The target is a transglycosylase SLT domain-containing protein from Acetobacteraceae.

Target sequence: MPVTLLACMIASAQHYHIPPRVLPVIQKVEGGATGMVHPNGDGSADLGLMQVNTRWVLPLADTHHLPVPQVAARLVSDVCFNIEASAIIMRTYIDEAHGDVIRAIGYYHSHTPTLGAAYRRKVLNMATSMFANKK

Starting minibinder: QTFYLDPYDGSEEAKEKMALVLNKVRTNYLIAKAHGYDDQEDYYHHKYYYYDDYDDYGEFSPEELERMIELFVGKNFKL

A model of the two together, with the target as the first chain:
């Protein structure tokens, strides 16, 4: 599975023009896994490997021309579908931030300023652990 | 409260868990419609737009911000 997971991240990041370290680091920060469902206090839930929020199910169903139940199920259980969804989400947030990847990383967690700032710090700490001795 | 679901295993438990997920999708949609938005992503995005922090990166020292940029901004990084 690690080879398949990494291949899907590389392919999705290339297709959606996401910087190559963004998706691997987000996955580690989120700690998601295939089949995982994490309910949130706002009535939504985070789904699968990249913890894609249920707020994205209807937009993704529309974009892919797929039935809503099928999209929800694939976000839970289909690793590469989930990874591609996270890349679409990150592309959306990078565009919203006018190309500012660092701001967009905070948006993946929350548009609330203090929550986004805390997330960016988690991401910095995780990325430092993962890549500090690589050039 | 976190749980695991195989949407395709056919068990009654999996069907109940899948129904919970779909109910959250439906709830997000209905909340967005009540606020005049066409989909739930637009509602949540617009709802928090006004809270954008003008002091972005204040959580980082200059050295930490440079580190963040070095780690993520660029091409040809090794994974």
């Amino acid at each position: 599975m690690p080879v398949t997971l990494l291949a899907c991240m590389i392919a999705s990041a290339q297709h959606y023009h996401i910087p190559p370290r963004v998706l691997p680091v987000i996955q580690k920060v989120e700690g998601g896994a295939t089949g995982m469902v994490h309910p949130n206090g706002d009535g939504s839930a985070d789904l699968g490997l990249m913890q894609v929020n249920t707020r994205w199910v209807l937009p993704l169903a529309d974009t892919h021309h797929l039935p809503v139940p099928q999209v929800a199920a694939r976000l839970v259980s289909d690793v590469c579908f989930n990874i591609e969804a996270s890349a679409i989400i990150m592309r959306t947030y990078i565009d919203e931030a006018h190309g500012d990847v660092i701001r967009a990383i905070g948006y993946y967690h929350s548009h609330t300023p203090t929550l986004g700032a805390a997330y960016r710090r988690k991401v910095l700490n995780m990325a430092t652990s993962m890549f500090a001795n690589k050039k | 409260q976190t749980f695991y679901l195989d949407p395709y295993d056919g068990s009654e438990e999996a069907k109940e868990k899948m129904a919970l997920v779909l109910n959250k999708v439906r709830t997000n949609y209905l909340i967005a419609k009540a606020h005049g938005y066409d989909d739930q992503e637009d509602y949540y995005h617009h709802k928090y737009y006004y809270y954008d922090d003008y002091d972005d990166y204040g959580e980082f020292s200059p050295e930490e911000l440079e580190r963040m940029i070095e780690l993520f901004v660029g091409k040809n990084f090794k994974l």

All structures and binding outcomes here are computed predictions, untested by experiment.

Predicted affinity for the target improves after M68V/F77A. In the binder's third helix, Val68 keeps methionine's contacts with target Ile102 and Leu124 but gives up Arg120 and Val123. In the binder's tail, Ala77 leaves target Pro20 and stays against Arg21. The smaller side chains may let the region settle differently, since binder Leu71 and Leu79 now reach target Phe131. This variant becomes the parent sequence.

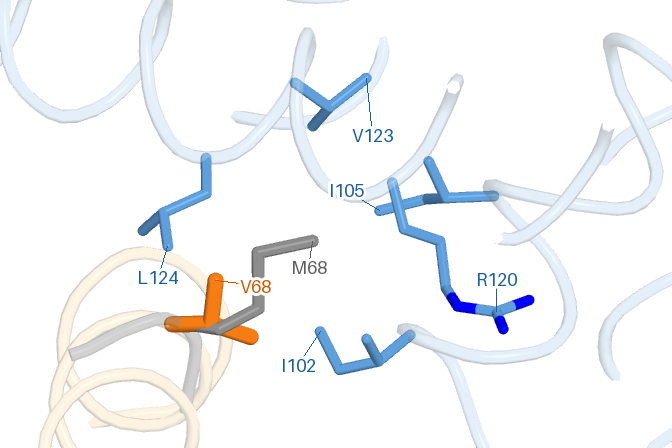
M68V near target Ile102 and Leu124, with the old side chain gray, the new one orange and target residues blue. The close-ups each come from a single predicted structure, whose polar contacts are dashed; a bond that most other predictions lack is treated as absent in the text.

When K24S/Q40P is modeled, the complex is stabilized. In the binder's first helix, Lys24 rests against target Ser44, Ala45 and Thr54, whereas serine hydrogen-bonds to Thr54 and the backbone of Gly43 and Ala45. In the second helix, Pro40 keeps glutamine's contact with target Arg55 and adds Leu58. Either mutation could supply the gain, and both are carried forward.

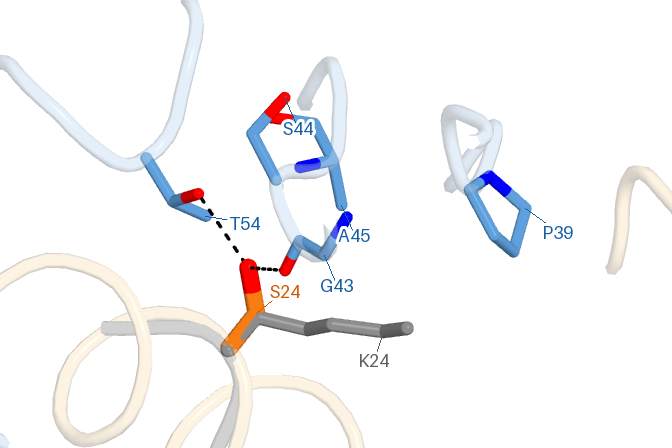
K24S beside target Gly43, Ala45 and Thr54.

The D39Y/Y48D variant is expected to bind about as well as the parent sequence. Binder loop residue Asp39 touches target Pro59, and tyrosine adds Leu58 and a hydrogen bond to Asp62. Binder residue 48 still meets target His111, but binder Tyr44 loses its hydrogen bonds to that histidine. Gains and losses may cancel, and the parent sequence stands.

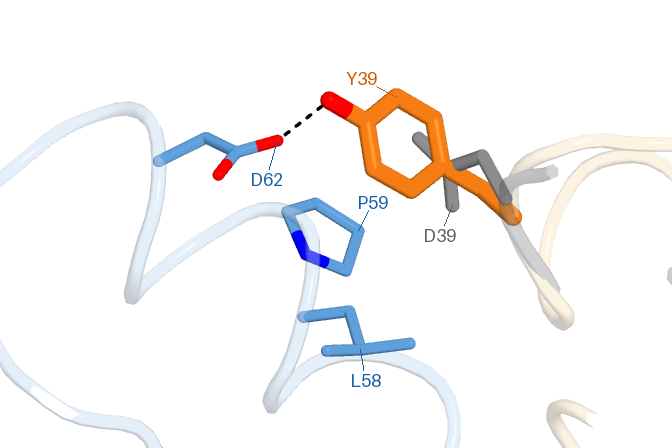
D39Y with target Leu58, Pro59 and Asp62.

After H45R/V68F, computed affinity rises. In the binder's second helix, His45 only grazes target Glu96, while the longer, positive arginine forms a salt bridge with it and lies against Tyr93. Binder Phe68 keeps target Ile102 and trades Leu124 for Val101 and Ile105, a nonpolar patch plausibly suited to a ring. Both mutations join the parent sequence, their separate effects unknown.

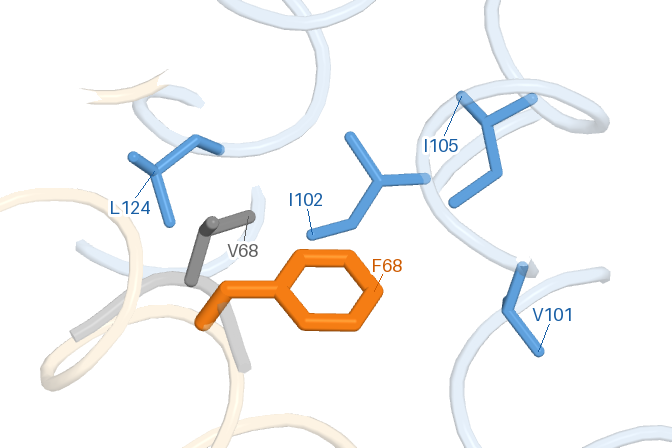
V68F among target Val101, Ile102, Ile105 and Leu124.

Modeling F72R/L79T destabilizes the complex, so the parent sequence is kept. In the binder's tail, Phe72 covers target Val22, Val25, Val123 and Ala127, and Leu79 meets Leu6, Ile10 and Phe131. Arginine leaves the first patch and threonine finds no lasting contact, suggesting that these surfaces need hydrophobic partners.

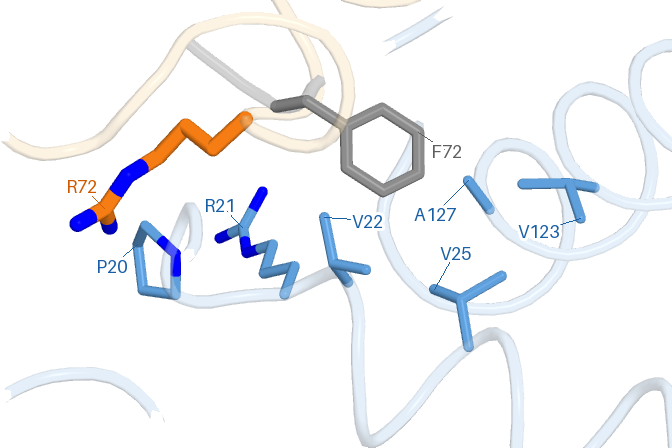
F72R with target Val22, Val25, Val123 and Ala127.

The Y8R/L65H variant is predicted to bind much like the parent sequence and is not adopted. Binder loop residue 8 loses its contact with target Ala73, while His65 in the third helix sits against target Ile102, which leucine only brushes. Neither contact appears decisive, although the effects could offset each other.

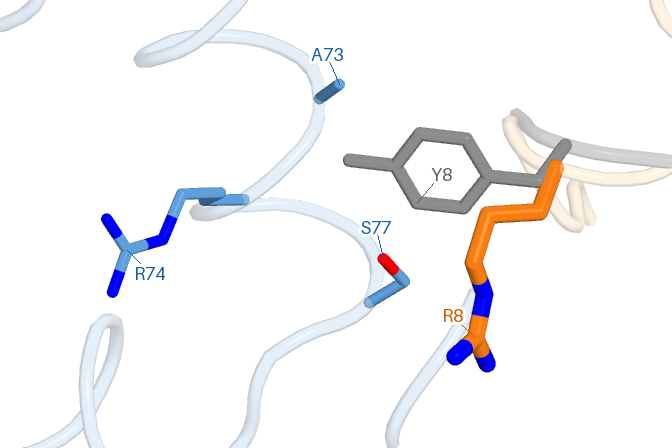
Y8R near target Ala73, Arg74 and Ser77.

Predicted affinity falls after E41Y/Y48D, both in the binder's second helix. Glu41 touches target Arg55 and Trp56 and hydrogen-bonds to Tyr93; tyrosine leaves Arg55 and bonds to Glu96 instead. Binder Asp48 retains target His111 and adds Thr112. Losing an acid beside the arginine may be costly, and neither mutation is kept.

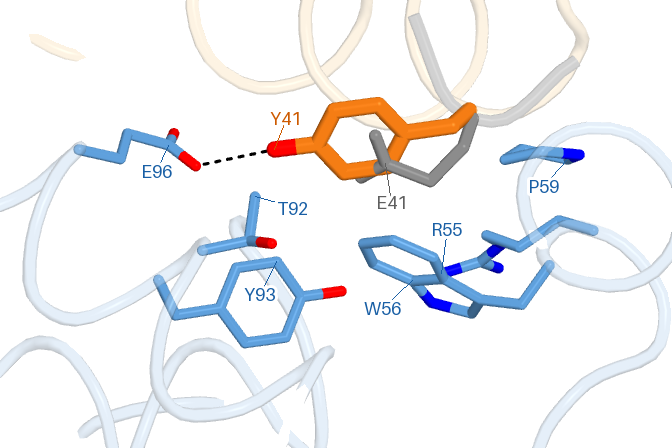
E41Y with target Arg55, Trp56, Tyr93 and Glu96.

With T2L/P7Y, the modeled complex is greatly destabilized. In the binder's N-terminal loop, Thr2 hydrogen-bonds to target His38, and Pro7 nestles against Ala73, Val76 and Ser77. The replacements lose these interactions, and the backbone hydrogen bond between binder Phe3 and target Val37 also disappears. The loop seems to slip out of place, and the parent sequence stays.

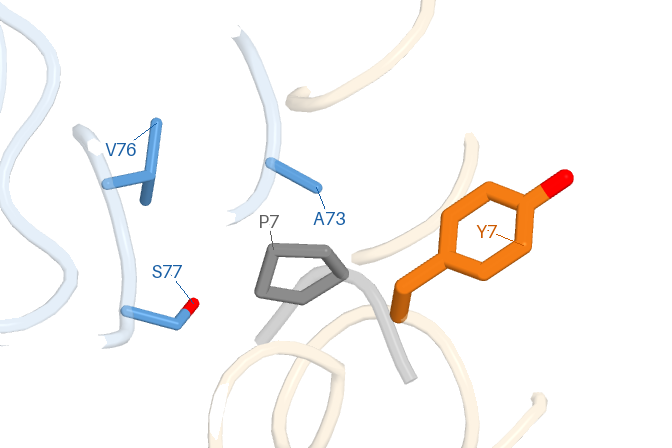
P7Y beside target Ala73, Val76 and Ser77.

The S24M/E41Y variant is expected to bind less avidly than the parent sequence and is set aside. Binder Met24 touches target Pro39 but has no hydroxyl to reproduce serine's hydrogen bonds. Binder Tyr41 again switches its hydrogen bond from target Tyr93 to Glu96, and binder Arg45 loses its salt bridge there, perhaps through competition for the same carboxylate.

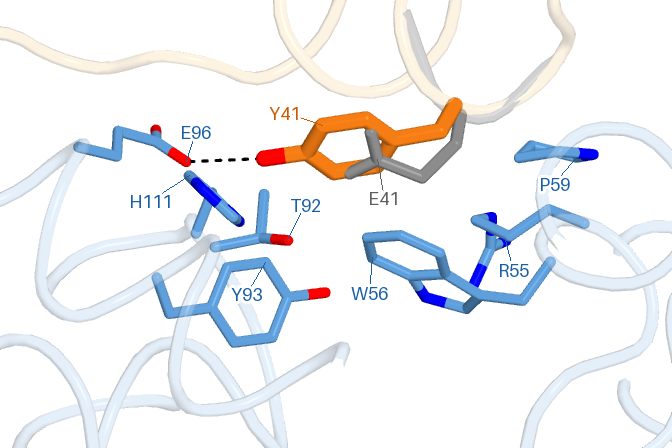
E41Y with target Trp56, Tyr93, Glu96 and His111.

Computed affinity is reduced after E64V/N76W, leaving the parent sequence in place. In the binder's third helix, Glu64 forms a salt bridge with target Arg121 and leans on Leu124; valine loses the bridge and hardly reaches the leucine. Binder residue 76 keeps its backbone hydrogen bond to target Arg21, so position 64 is the likelier cause.

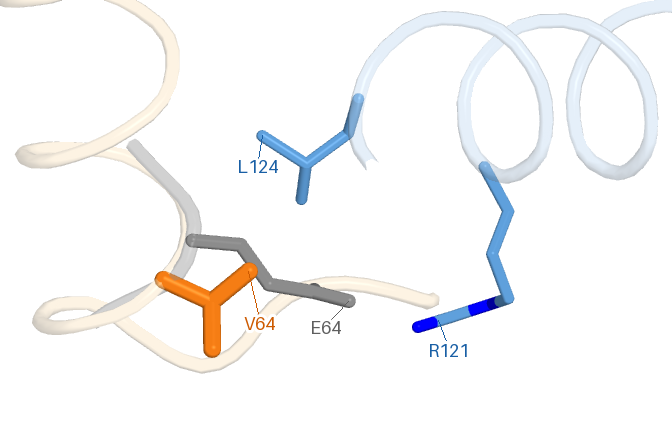
E64V beside target Arg121 and Leu124.

When L5N/S24M is modeled, the complex is strongly destabilized, and the pair is dropped. Binder Leu5 lies against target Val37 and Val76 and pairs its backbone with Gly35, while polar asparagine merely touches Gly35. Binder Thr2 and Phe3 lose hydrogen bonds too, and Met24 again forfeits those of serine. The loss exceeds that of S24M/E41Y, which points toward the disturbed N-terminal loop.

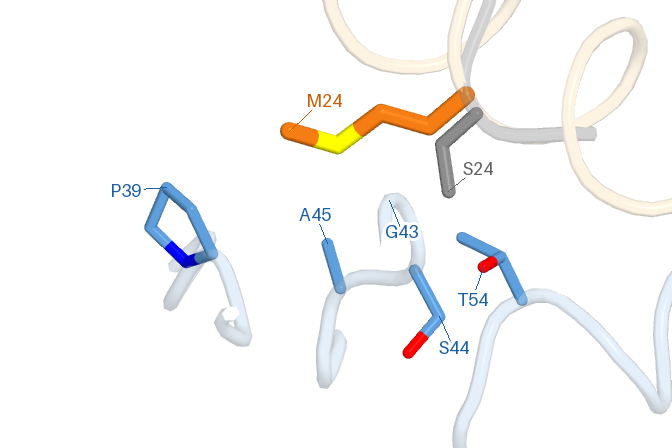
S24M with target Pro39, Gly43, Ala45 and Thr54.

The T2K/N28Y variant is predicted to bind more weakly than the parent sequence, which is retained. Binder Lys2 still touches target Met36 and His38 but lacks threonine's hydrogen bond. In the first helix, Tyr28 stays on target Arg55 but loses asparagine's contact with Ser44 and hydrogen bond to Thr54. Both sites seem to suit short polar side chains.

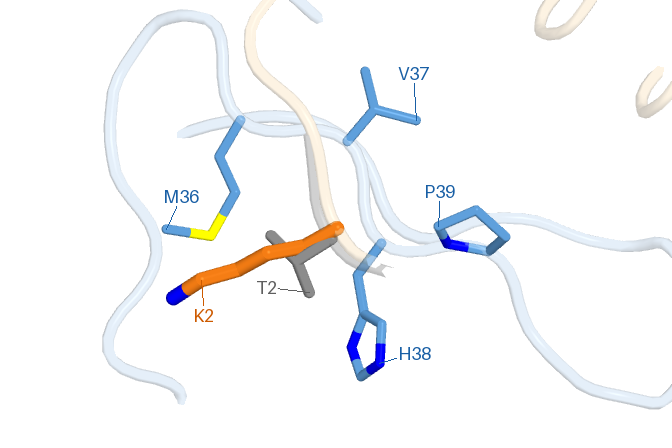
T2K near target Met36 and His38.

After E41P/D52Y, predicted affinity declines, and neither mutation is carried forward. Binder Pro41 contacts target Pro59 in place of Arg55, Trp56 and Tyr93, and neighboring binder Pro40 comes away from target Arg55 and Leu58. Consecutive prolines may distort the start of the second helix. Binder residue 52 only skims the target in either form.

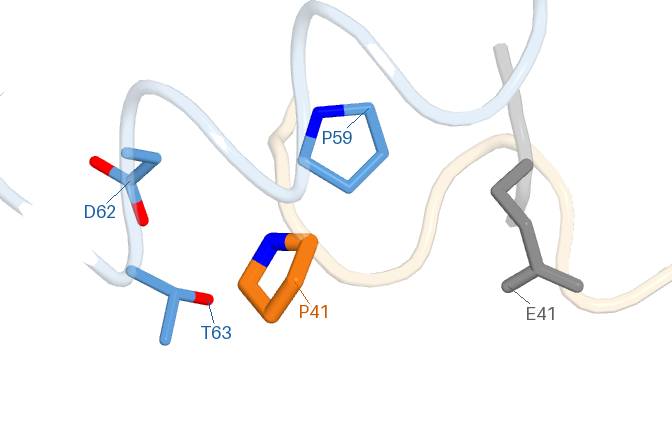
E41P near target Pro59, Asp62 and Thr63, with the old binder laid onto the new pose.

Modeling Y48D/A77S gives a less stable complex, so the parent sequence remains. Binder Asp48 hydrogen-bonds to target Thr112 instead of lying on His111 as tyrosine does, and binder Tyr44 loses its bond to that histidine's backbone. Binder Ser77 touches target Arg21 just as alanine does, so the cost more plausibly arises around His111.

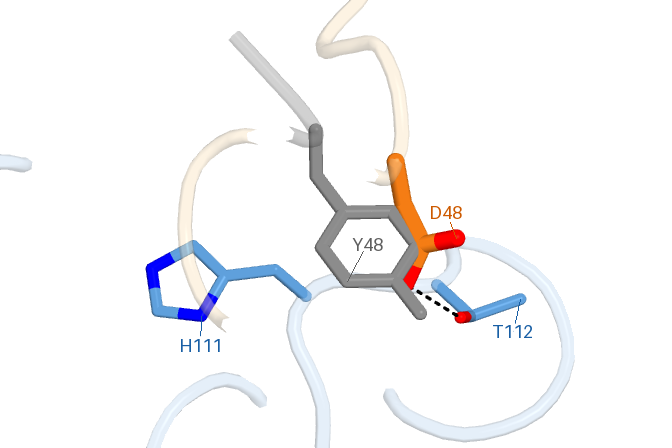
Y48D beside target His111 and Thr112.

The N28Y/Y48F variant is expected to bind far less avidly than the parent sequence and is discarded. Binder Tyr28 again lacks the hydrogen bond to target Thr54, while Phe48 leaves target His111 and scarcely reaches Thr112. Binder Asp39 and Pro40 also lose their contacts, suggesting a disturbance that spreads beyond the mutated sites.

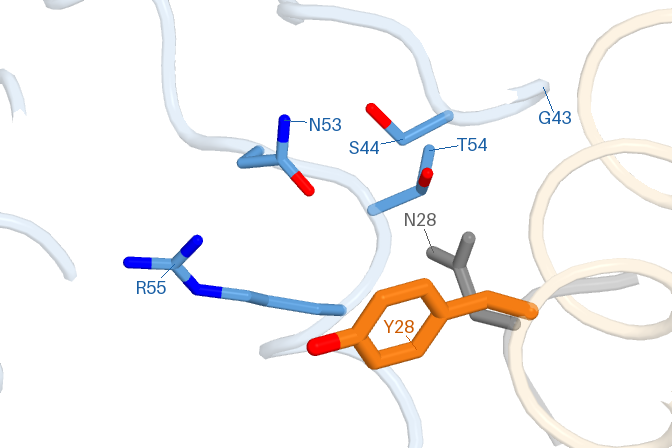
N28Y with target Ser44, Thr54 and Arg55.

Predicted affinity is lower after Q1W/Y48H, and the variant is not kept. Binder residue 1 makes only glancing contact with target Val37 and Pro39 before and after, and His48 meets target His111 as tyrosine does. The contacts do not explain this result.

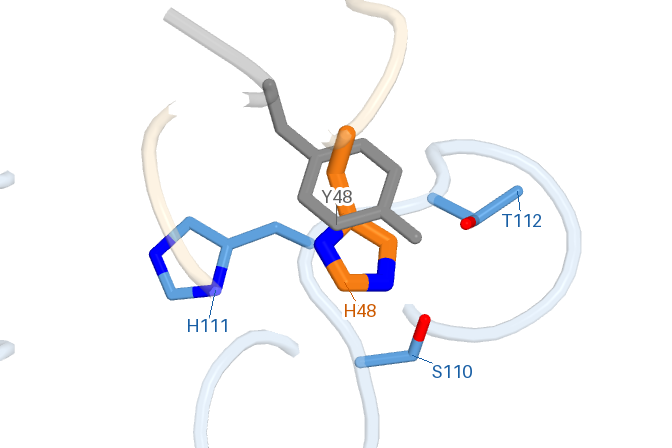
Y48H near target Ser110, His111 and Thr112.

The best design overall carries K24S/Q40P/H45R/M68F/F77A relative to the start. It is predicted to bind far better than the starting minibinder, and its interface is modeled with confidence.

Final sequence: QTFYLDPYDGSEEAKEKMALVLNSVRTNYLIAKAHGYDDPEDYYRHKYYYYDDYDDYGEFSPEELERFIELFVGKNAKL

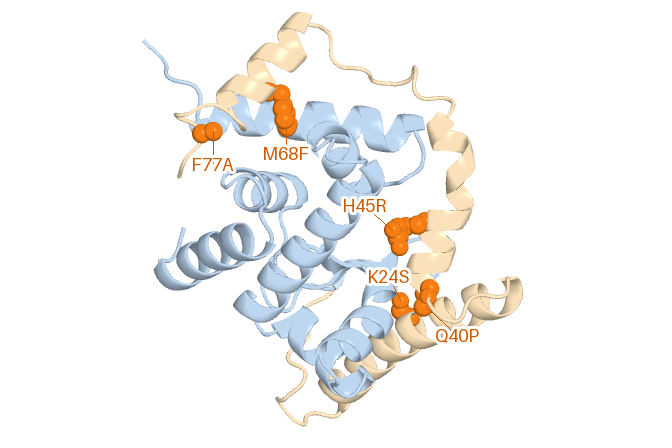
The final complex, with the target pale blue, the binder pale orange and side chains that differ from the start as orange spheres.

The predictions favor a binder with hydrophobic anchors at both ends. At the N-terminus, Leu5 and Pro7 cover the surface around target Val76, supported by a hydrogen bond from Thr2 and the backbone pairing of Phe3 and Leu5. Toward the C-terminus, aromatic Phe68 and Phe72 and aliphatic Leu79 occupy nonpolar patches, while a small alanine suffices at position 77.

Between these anchors, the models favor short hydrogen-bonding side chains, Ser24 and Asn28, beside target Thr54, and proline at binder position 40. They also favor complementary charges: binder Glu41 near target Arg55, Arg45 against target Glu96, and Glu64 against target Arg121. Tyrosines at binder positions 44 and 48 suit target His111, although Y48D is tolerated alongside D39Y.

Because the mutations come in pairs, these individual preferences are inferences. The predictions argue most strongly against disturbing the N-terminal anchor or combining Tyr28 with Phe48. They also disfavor bulky residues in place of Ser24 or Asn28, replacement of Glu41 or Glu64, and polar side chains at binder positions 72 and 79.